# A nanobody against a DUF4754 domain protein, mutation by mutation

The starting design was a 118-residue nanobody directed at a DUF4754 domain-containing protein from Gammaproteobacteria, and it sat against a largely helical surface.

Target sequence: MDKEYKTLINKALERFYFRLSASGAHAERAARDSLTRAIRSLYDVAFYADDLDALNELSDLIWAAECGEHIEPYKLGNIA

Starting nanobody: QVQLVEYGGGSVQAGGYLRLSCVASGSWSSIDIVGWYRQAPGKERELVASIRSSGSTRYADSVKGRFTISRDNAKNTVYLQMNSLKPEDTAVYYCAAPERYTYRPLYWGQGTQVTVSS

Modelled complex:
Amino acid sequence: MDKEYKTLINKALERFYFRLSASGAHAERAARDSLTRAIRSLYDVAFYADDLDALNELSDLIWAAECGEHIEPYKLGNIA
Amino acid sequence: QVQLVEYGGGSVQAGGYLRLSCVASGSWSSIDIVGWYRQAPGKERELVASIRSSGSTRYADSVKGRFTISRDNAKNTVYLQMNSLKPEDTAVYYCAAPERYTYRPLYWGQGTQVTVSS
Repeated sequence: MDKEYKTLINKALERFYFRLSASGAHAERAARDSLTRAIRSLYDVAFYADDLDALNELSDLIWAAECGEHIEPYKLGNIA
Repeated sequence: QVQLVEYGGGSVQAGGYLRLSCVASGSWSSIDIVGWYRQAPGKERELVASIRSSGSTRYADSVKGRFTISRDNAKNTVYLQMNSLKPEDTAVYYCAAPERYTYRPLYWGQGTQVTVSS
């Protein structure tokens, strides 16, 4: 999956975890809904671009987000 | 609901050829893009080739010029013609497809073994 998708997912995860740390369990449902929508938007982009490799990875992330599973941020380069 | 089944795997010598088939049952119209993946022992599964209903194709660099993906919509089938096979092409080959507009995990076949001997 291209670095651009990974960068955007990491930004969405940062917002998600910040909301959980700031507001705790009361914010979880809304934060998770926002995370899921962000990943779905990337899925739609990948679908129109014929990017099956991204579709495969993004669909797994959508299911993980919907199921409440932990999503590990991507490591982007050794320093970045 | 869609089910995918792979056919055509086997053992060949280096320089040989095989043709894999991915046959879809169920709602073919709910599938737009179909891909072939492979997974060798101890390696990550990698995308080999994909084809959209428009006929647009993509190939991994490692197979360009040797592999050809095609589709026959009348038979609900996607083919992978593998020419000039190398030992490094040895893997289990899977076909996979997303269902349109559901965001669900891709449909996957069970896989077919391809073994290329030097």

Numbering runs sequentially along each chain, without an antibody scheme. All structures and binding outcomes here were computer predictions, and none was measured.

The binder's Ile33 (CDR1), Ser50 (CDR2), Pro98 (CDR3) and framework residues Tyr37 and Leu47 surrounded the target's Leu52. Arg52, Ser56 and Arg58 of CDR2 gathered around the target's loop residue Asp50. In CDR3, Tyr103 lay against the target's Arg40, Tyr43, Asp44 and Ile62, while Arg104 and Pro105 met the target's Trp63.

Each variant was made from, and compared with, the best design so far, called the reference.

## S50K and L106R

The binder's Ser50 touched the target's Leu52, and Leu106 in CDR3 touched the target's Asn56. It would seem that S50K with L106R left predicted affinity far lower. No reliable pose emerged. Long, charged side chains may have fitted poorly near a hydrophobic leucine, though neither mutation could be blamed alone.

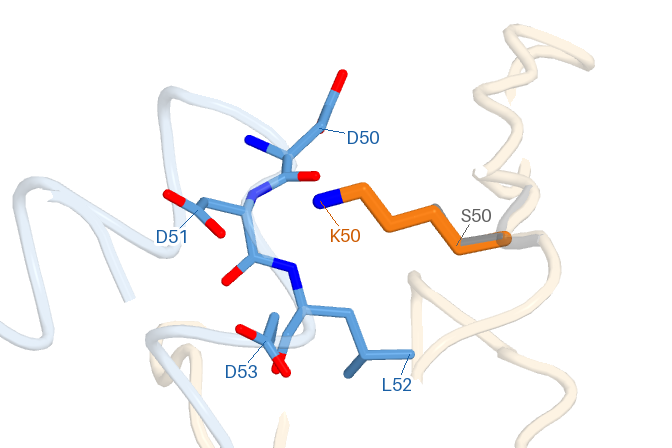
S50K laid onto the reference pose near the target's Asp50, Leu52 and Asp53, with the old side chain gray, the new one orange and target residues blue. These views use one predicted model apiece and draw its polar contacts as dashes; the description keeps to bonds found in a majority of the models.

## S50D and R100E

Ser50 lay against the target's Leu52, while Arg100 in CDR3 only grazed the target's Phe47. With S50D and R100E in place, the binder was predicted to bind much worse. Its placement became uncertain. Both mutations added negative charge facing an acidic surface, so repulsion was plausible.

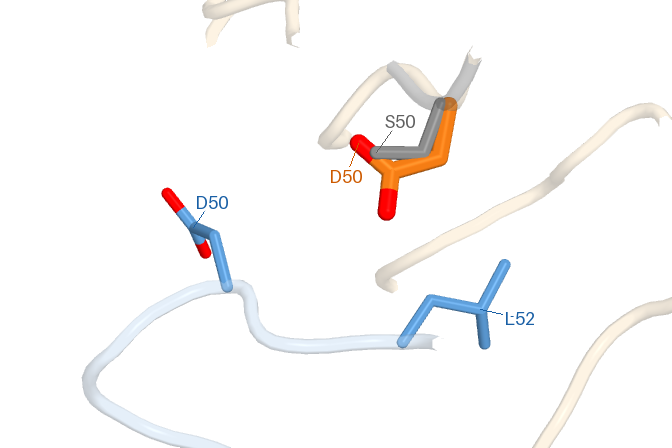
S50D laid onto the reference pose beside the target's Asp50 and Leu52.

## P98N

The binder's Pro98 rested on the target's Leu52. The thing to know about P98N is that it weakened the predicted interaction. The variant found no convincing pose. Asparagine is polar and more flexible, so it may have cost both a nonpolar contact and some CDR3 rigidity.

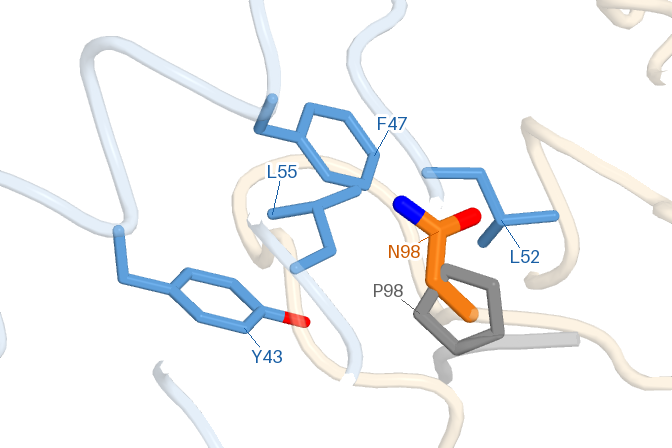
P98N laid onto the reference pose near the target's Tyr43, Phe47, Leu52 and Leu55.

## S56F and R100K

The binder's Ser56 hydrogen-bonded to the target's Asp50, and Arg100 brushed the target's Phe47. The variant with S56F and R100K was predicted to associate more readily than the reference, and both mutations were carried forward.

Phe56 now lay against the target's Asp50, while Lys100 remained marginal. The binder's Tyr37 gained a hydrogen bond to the target's Asp53, and Ser50 lost contact with the target's Leu52. The ring's broader surface may have helped, but the two mutations were not tested separately.

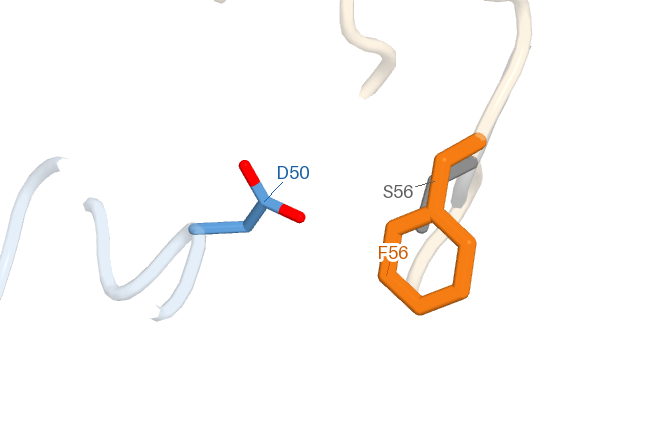
S56F beside the target's Asp50.

## I33V and L106F

In the new reference, Ile33 touched the target's Asp50 and Leu52, and Leu106 touched the target's Leu52 and Asn56. It would seem that I33V with L106F lowered predicted affinity. Val33 kept only the leucine contact, Phe106 additionally reached the target's Leu55, and Tyr37 lost its bond to the target's Asp53. The extra packing apparently did not offset the losses.

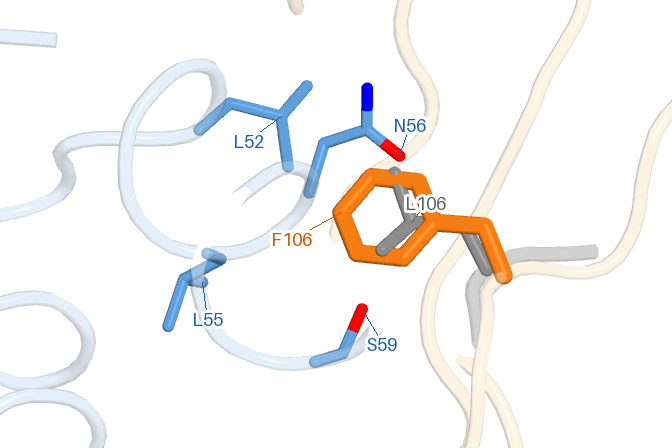
L106F among the target's Leu52, Leu55, Asn56 and Ser59.

## T102H

Thr102 in CDR3 had no consistent contact with the target. With T102H in place, the binder was expected to bind far worse. No dependable pose remained. The contacts did not explain this, though a change in loop shape was possible.

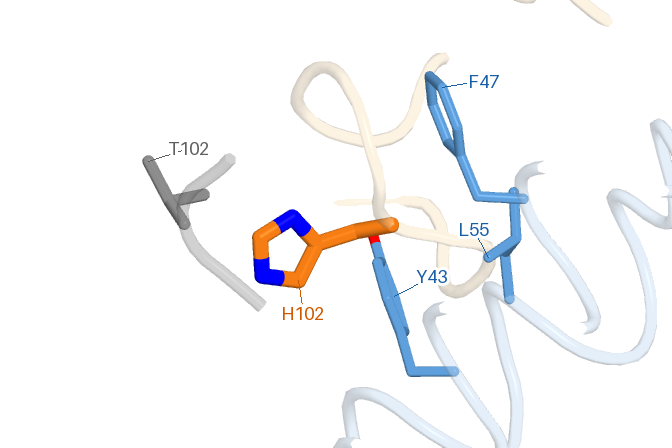
T102H laid onto the reference pose near the target's Tyr43, Phe47 and Leu55.

## R52W and L106S

The binder's Arg52 formed a salt bridge with the target's Asp50 and hydrogen-bonded to the target's Phe47 backbone; Leu106 lay against the target's Leu52 and Asn56. Together, R52W and L106S greatly weakened the predicted interaction. The complex could not be modelled convincingly. Tryptophan cannot form a salt bridge and serine offers little nonpolar surface, so either could have been responsible.

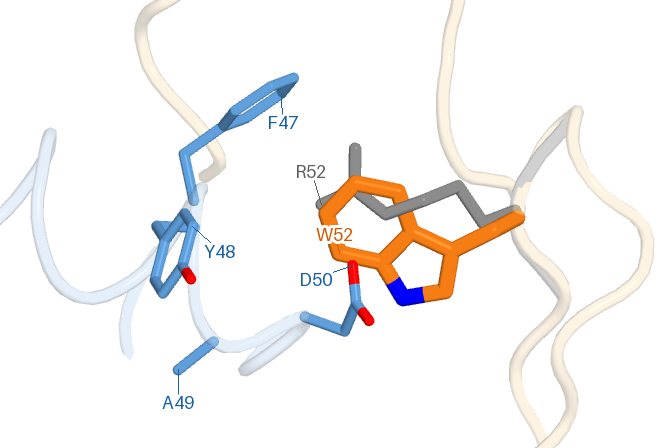
R52W laid onto the reference pose beside the target's Phe47, Tyr48, Ala49 and Asp50.

## R58I and Y103A

The binder's Arg58 hydrogen-bonded to the target backbone at Ala49 and Asp50. Tyr103 touched the target's Arg40, Tyr43 and Ile62 and hydrogen-bonded to its Asp44. The variant with R58I and Y103A was predicted to associate much less readily. It had no trustworthy pose, probably because the pair removed hydrogen bonds and a large ring at once.

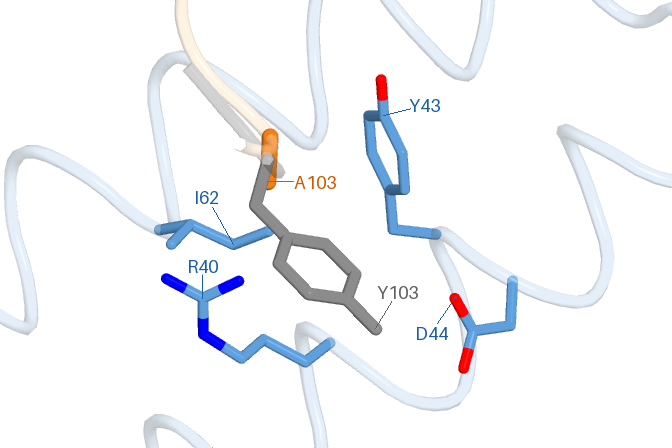
Y103A with the target's Arg40, Tyr43, Asp44 and Ile62.

## L106H

Leu106 sat against the target's Leu52 and Asn56. It would seem that L106H alone left predicted affinity far lower. The binder's position was unresolved. A flat, polar imidazole was probably a poor substitute in a leucine-to-leucine contact.

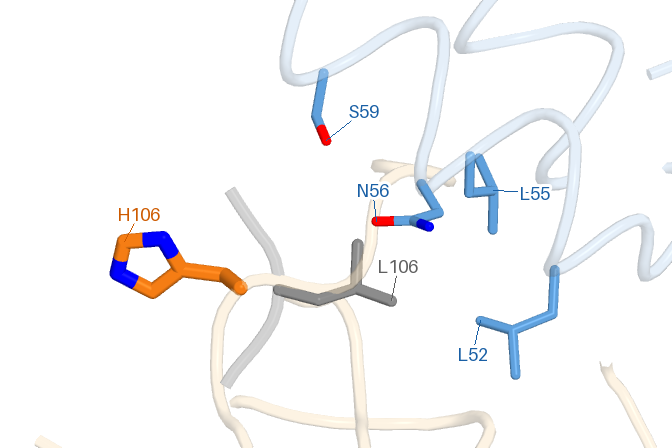
L106H laid onto the reference pose near the target's Leu52, Leu55, Asn56 and Ser59.

## P105T

In this reference, the binder's Pro105 only skimmed the target's Ser59 and Asp60. With P105T in place, the binder was predicted to bind much worse. Thr105 skimmed the same residues, so the contacts left the drop unexplained.

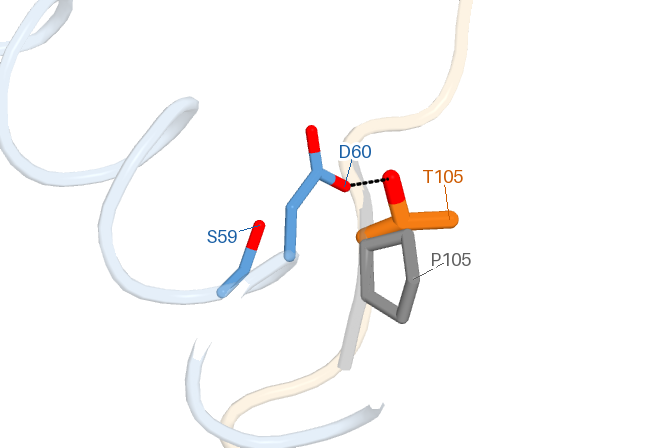
P105T beside the target's Ser59 and Asp60.

## I33A

The binder's Ile33 touched the target's Asp50 and Leu52. The thing to know about I33A is that it sharply weakened the predicted interaction. No stable placement was found. Alanine was probably too short to fill this space, which agreed with the contact that valine had lost.

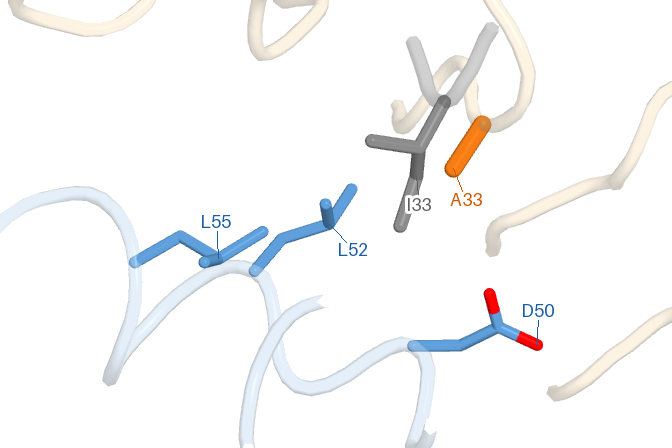
I33A with the target's Asp50, Leu52 and Leu55.

## V34M

Val34 in CDR1 scarcely reached the target's Leu52. The V34M variant was expected to associate far less readily. Met34 was equally peripheral, and Lys100 gained contact with the target's Phe47, neither of which explained the loss. This position usually faces a nanobody's core, so internal packing may have been disturbed.

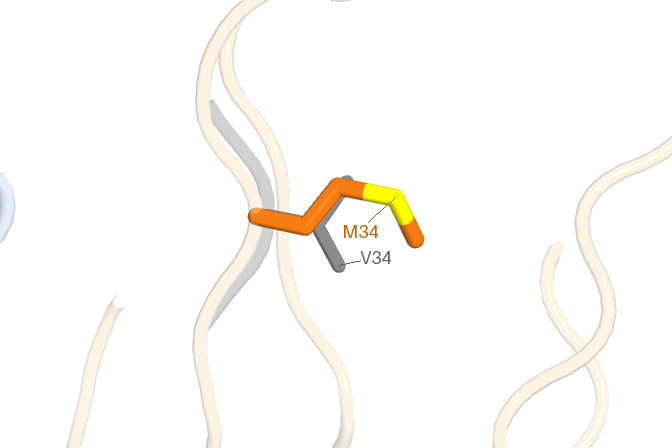
V34M, with no target residue close enough to be drawn.

## G35D

Gly35 in CDR1 lay just within reach of the target's Leu52. It would seem that G35D lowered predicted affinity severely. The pose became unreliable. Glycine presumably left room for that leucine, where aspartate introduced bulk and charge.

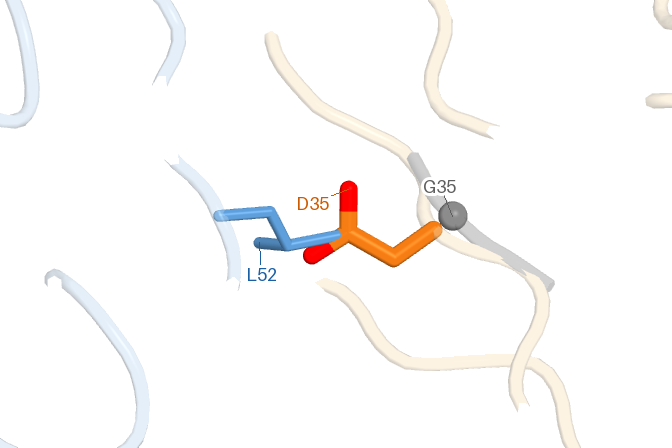
G35D laid onto the reference pose beside the target's Leu52.

## R52T and F56Y

The binder's Arg52 and Phe56 both met the target's Asp50, the arginine through a salt bridge. With R52T and F56Y in place, the binder was predicted to bind worse.

Thr52 still touched the target's Asp50 but lacked the salt bridge and the bond to the target's Phe47 backbone; Tyr56 made no lasting contact. The binder's Arg58 stopped packing against that aspartate, and its Asp32 came close to it, pairing like charges. Poorer electrostatics probably outweighed new contacts from Pro98 and Lys100 to the target's Phe47.

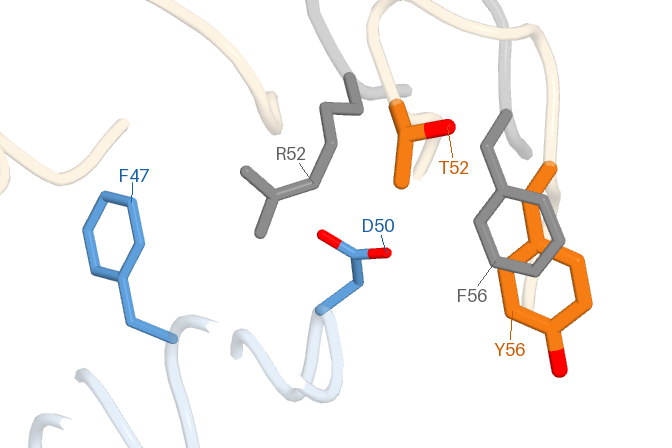
R52T and F56Y near the target's Phe47 and Asp50.

## D32I and L106H

Asp32 in CDR1 grazed the target's Phe47, and Leu106 met the target's Leu52 and Asn56. Together, D32I and L106H greatly weakened the predicted interaction. No credible pose appeared. L106H had done this by itself, so D32I offered no evident rescue and its own effect stayed unknown.

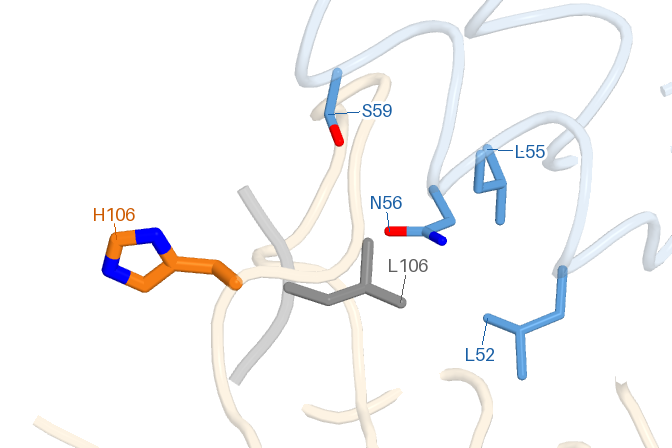
L106H laid onto the reference pose among the target's Leu52, Leu55, Asn56 and Ser59.

## P105Y

Pro105 lightly brushed the target's Ser59 and Asp60. The P105Y variant was predicted to associate far less readily. It could not be placed with confidence. The broad, rigid ring may have crowded the target helix.

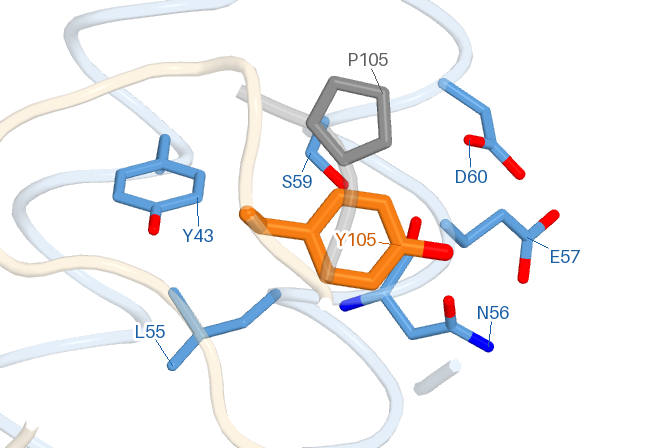
P105Y laid onto the reference pose near the target's Tyr43, Asn56, Ser59 and Asp60.

## Y103D

Tyr103 spanned the target's Arg40, Tyr43 and Ile62 and hydrogen-bonded to its Asp44. It would seem that Y103D left predicted affinity much lower. The binding mode was unclear. Aspartate removed the aromatic surface and probably put negative charge near the target's Asp44.

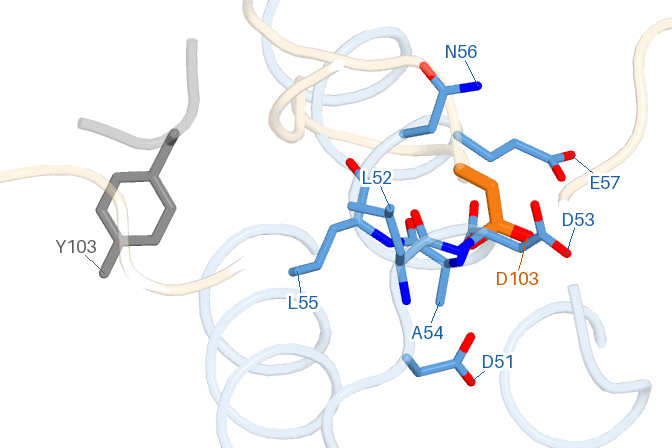
Y103D laid onto the reference pose, with the target's Asp51 through Glu57 drawn.

## V34L and R104G

The binder's Val34 and Arg104 only grazed the target's Leu52 and Ser59, respectively. With V34L and R104G in place, the binder was expected to bind worse. Both new residues stayed marginal, with Gly104 also brushing the target's Tyr43. Pro98 gained contact with the target's Phe47 and Leu55, but Arg58 lost its bond to the target's Asp50 backbone. Altered core packing or a looser CDR3 may have shifted the fit.

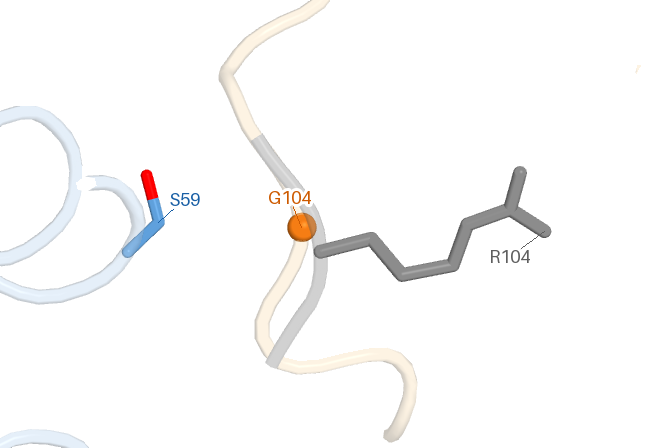
R104G near the target's Ser59.

## P105R

Pro105 made only glancing contact with the target's Ser59 and Asp60. The thing to know about P105R is that it strengthened the predicted interaction, so it was kept. Arg105 lay against the target's Asp60 and Trp63. Unlike threonine or tyrosine, arginine offered flexible reach and positive charge, which plausibly suited an acid beside an aromatic ring, although no salt bridge appeared.

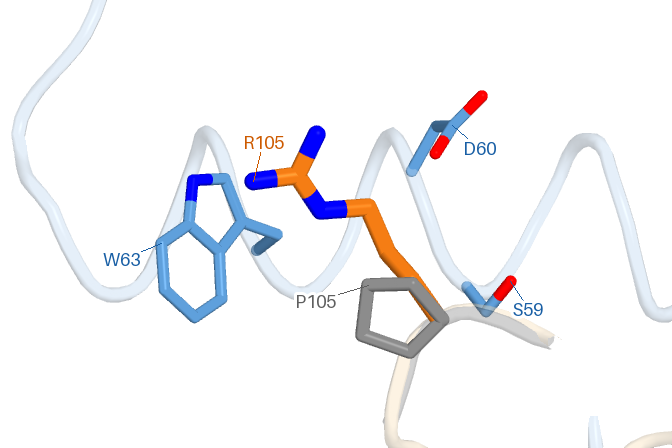
P105R with the target's Ser59, Asp60 and Trp63.

## The final design

The best design overall carried S56F, R100K and P105R. It was predicted to bind far better than the start, with moderate confidence in its modelled interface.

Final nanobody: QVQLVEYGGGSVQAGGYLRLSCVASGSWSSIDIVGWYRQAPGKERELVASIRSSGFTRYADSVKGRFTISRDNAKNTVYLQMNSLKPEDTAVYYCAAPEKYTYRRLYWGQGTQVTVSS

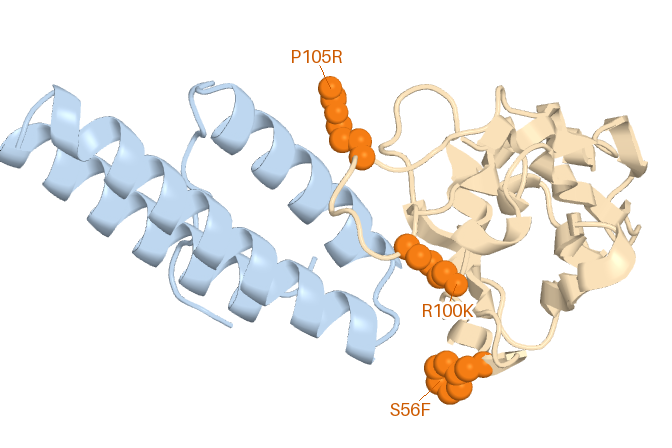
The final complex, with the target pale blue, the binder pale orange and side chains that differ from the start as orange spheres.

## What this target wants from a binder

The predictions favored a nonpolar cradle for the target's Leu52, built from the binder's Ile33, Tyr37, Leu47, Pro98 and Leu106, with glycine leaving room at position 35. Around the target's Asp50, they favored arginines at binder positions 52 and 58 and phenylalanine at 56, although this evidence came from paired mutations. Along the target's helices, they favored the ring and hydroxyl of Tyr103 by the target's Tyr43 and Asp44, and a long, positive side chain at 105 reaching the target's Asp60 and Trp63.

They disfavored added acids facing this acidic surface, smaller or more polar residues in the cradle, and threonine or tyrosine at 105. The binder's Val34 and Thr102 also seemed best left alone: little direct contact did not make a position free to change.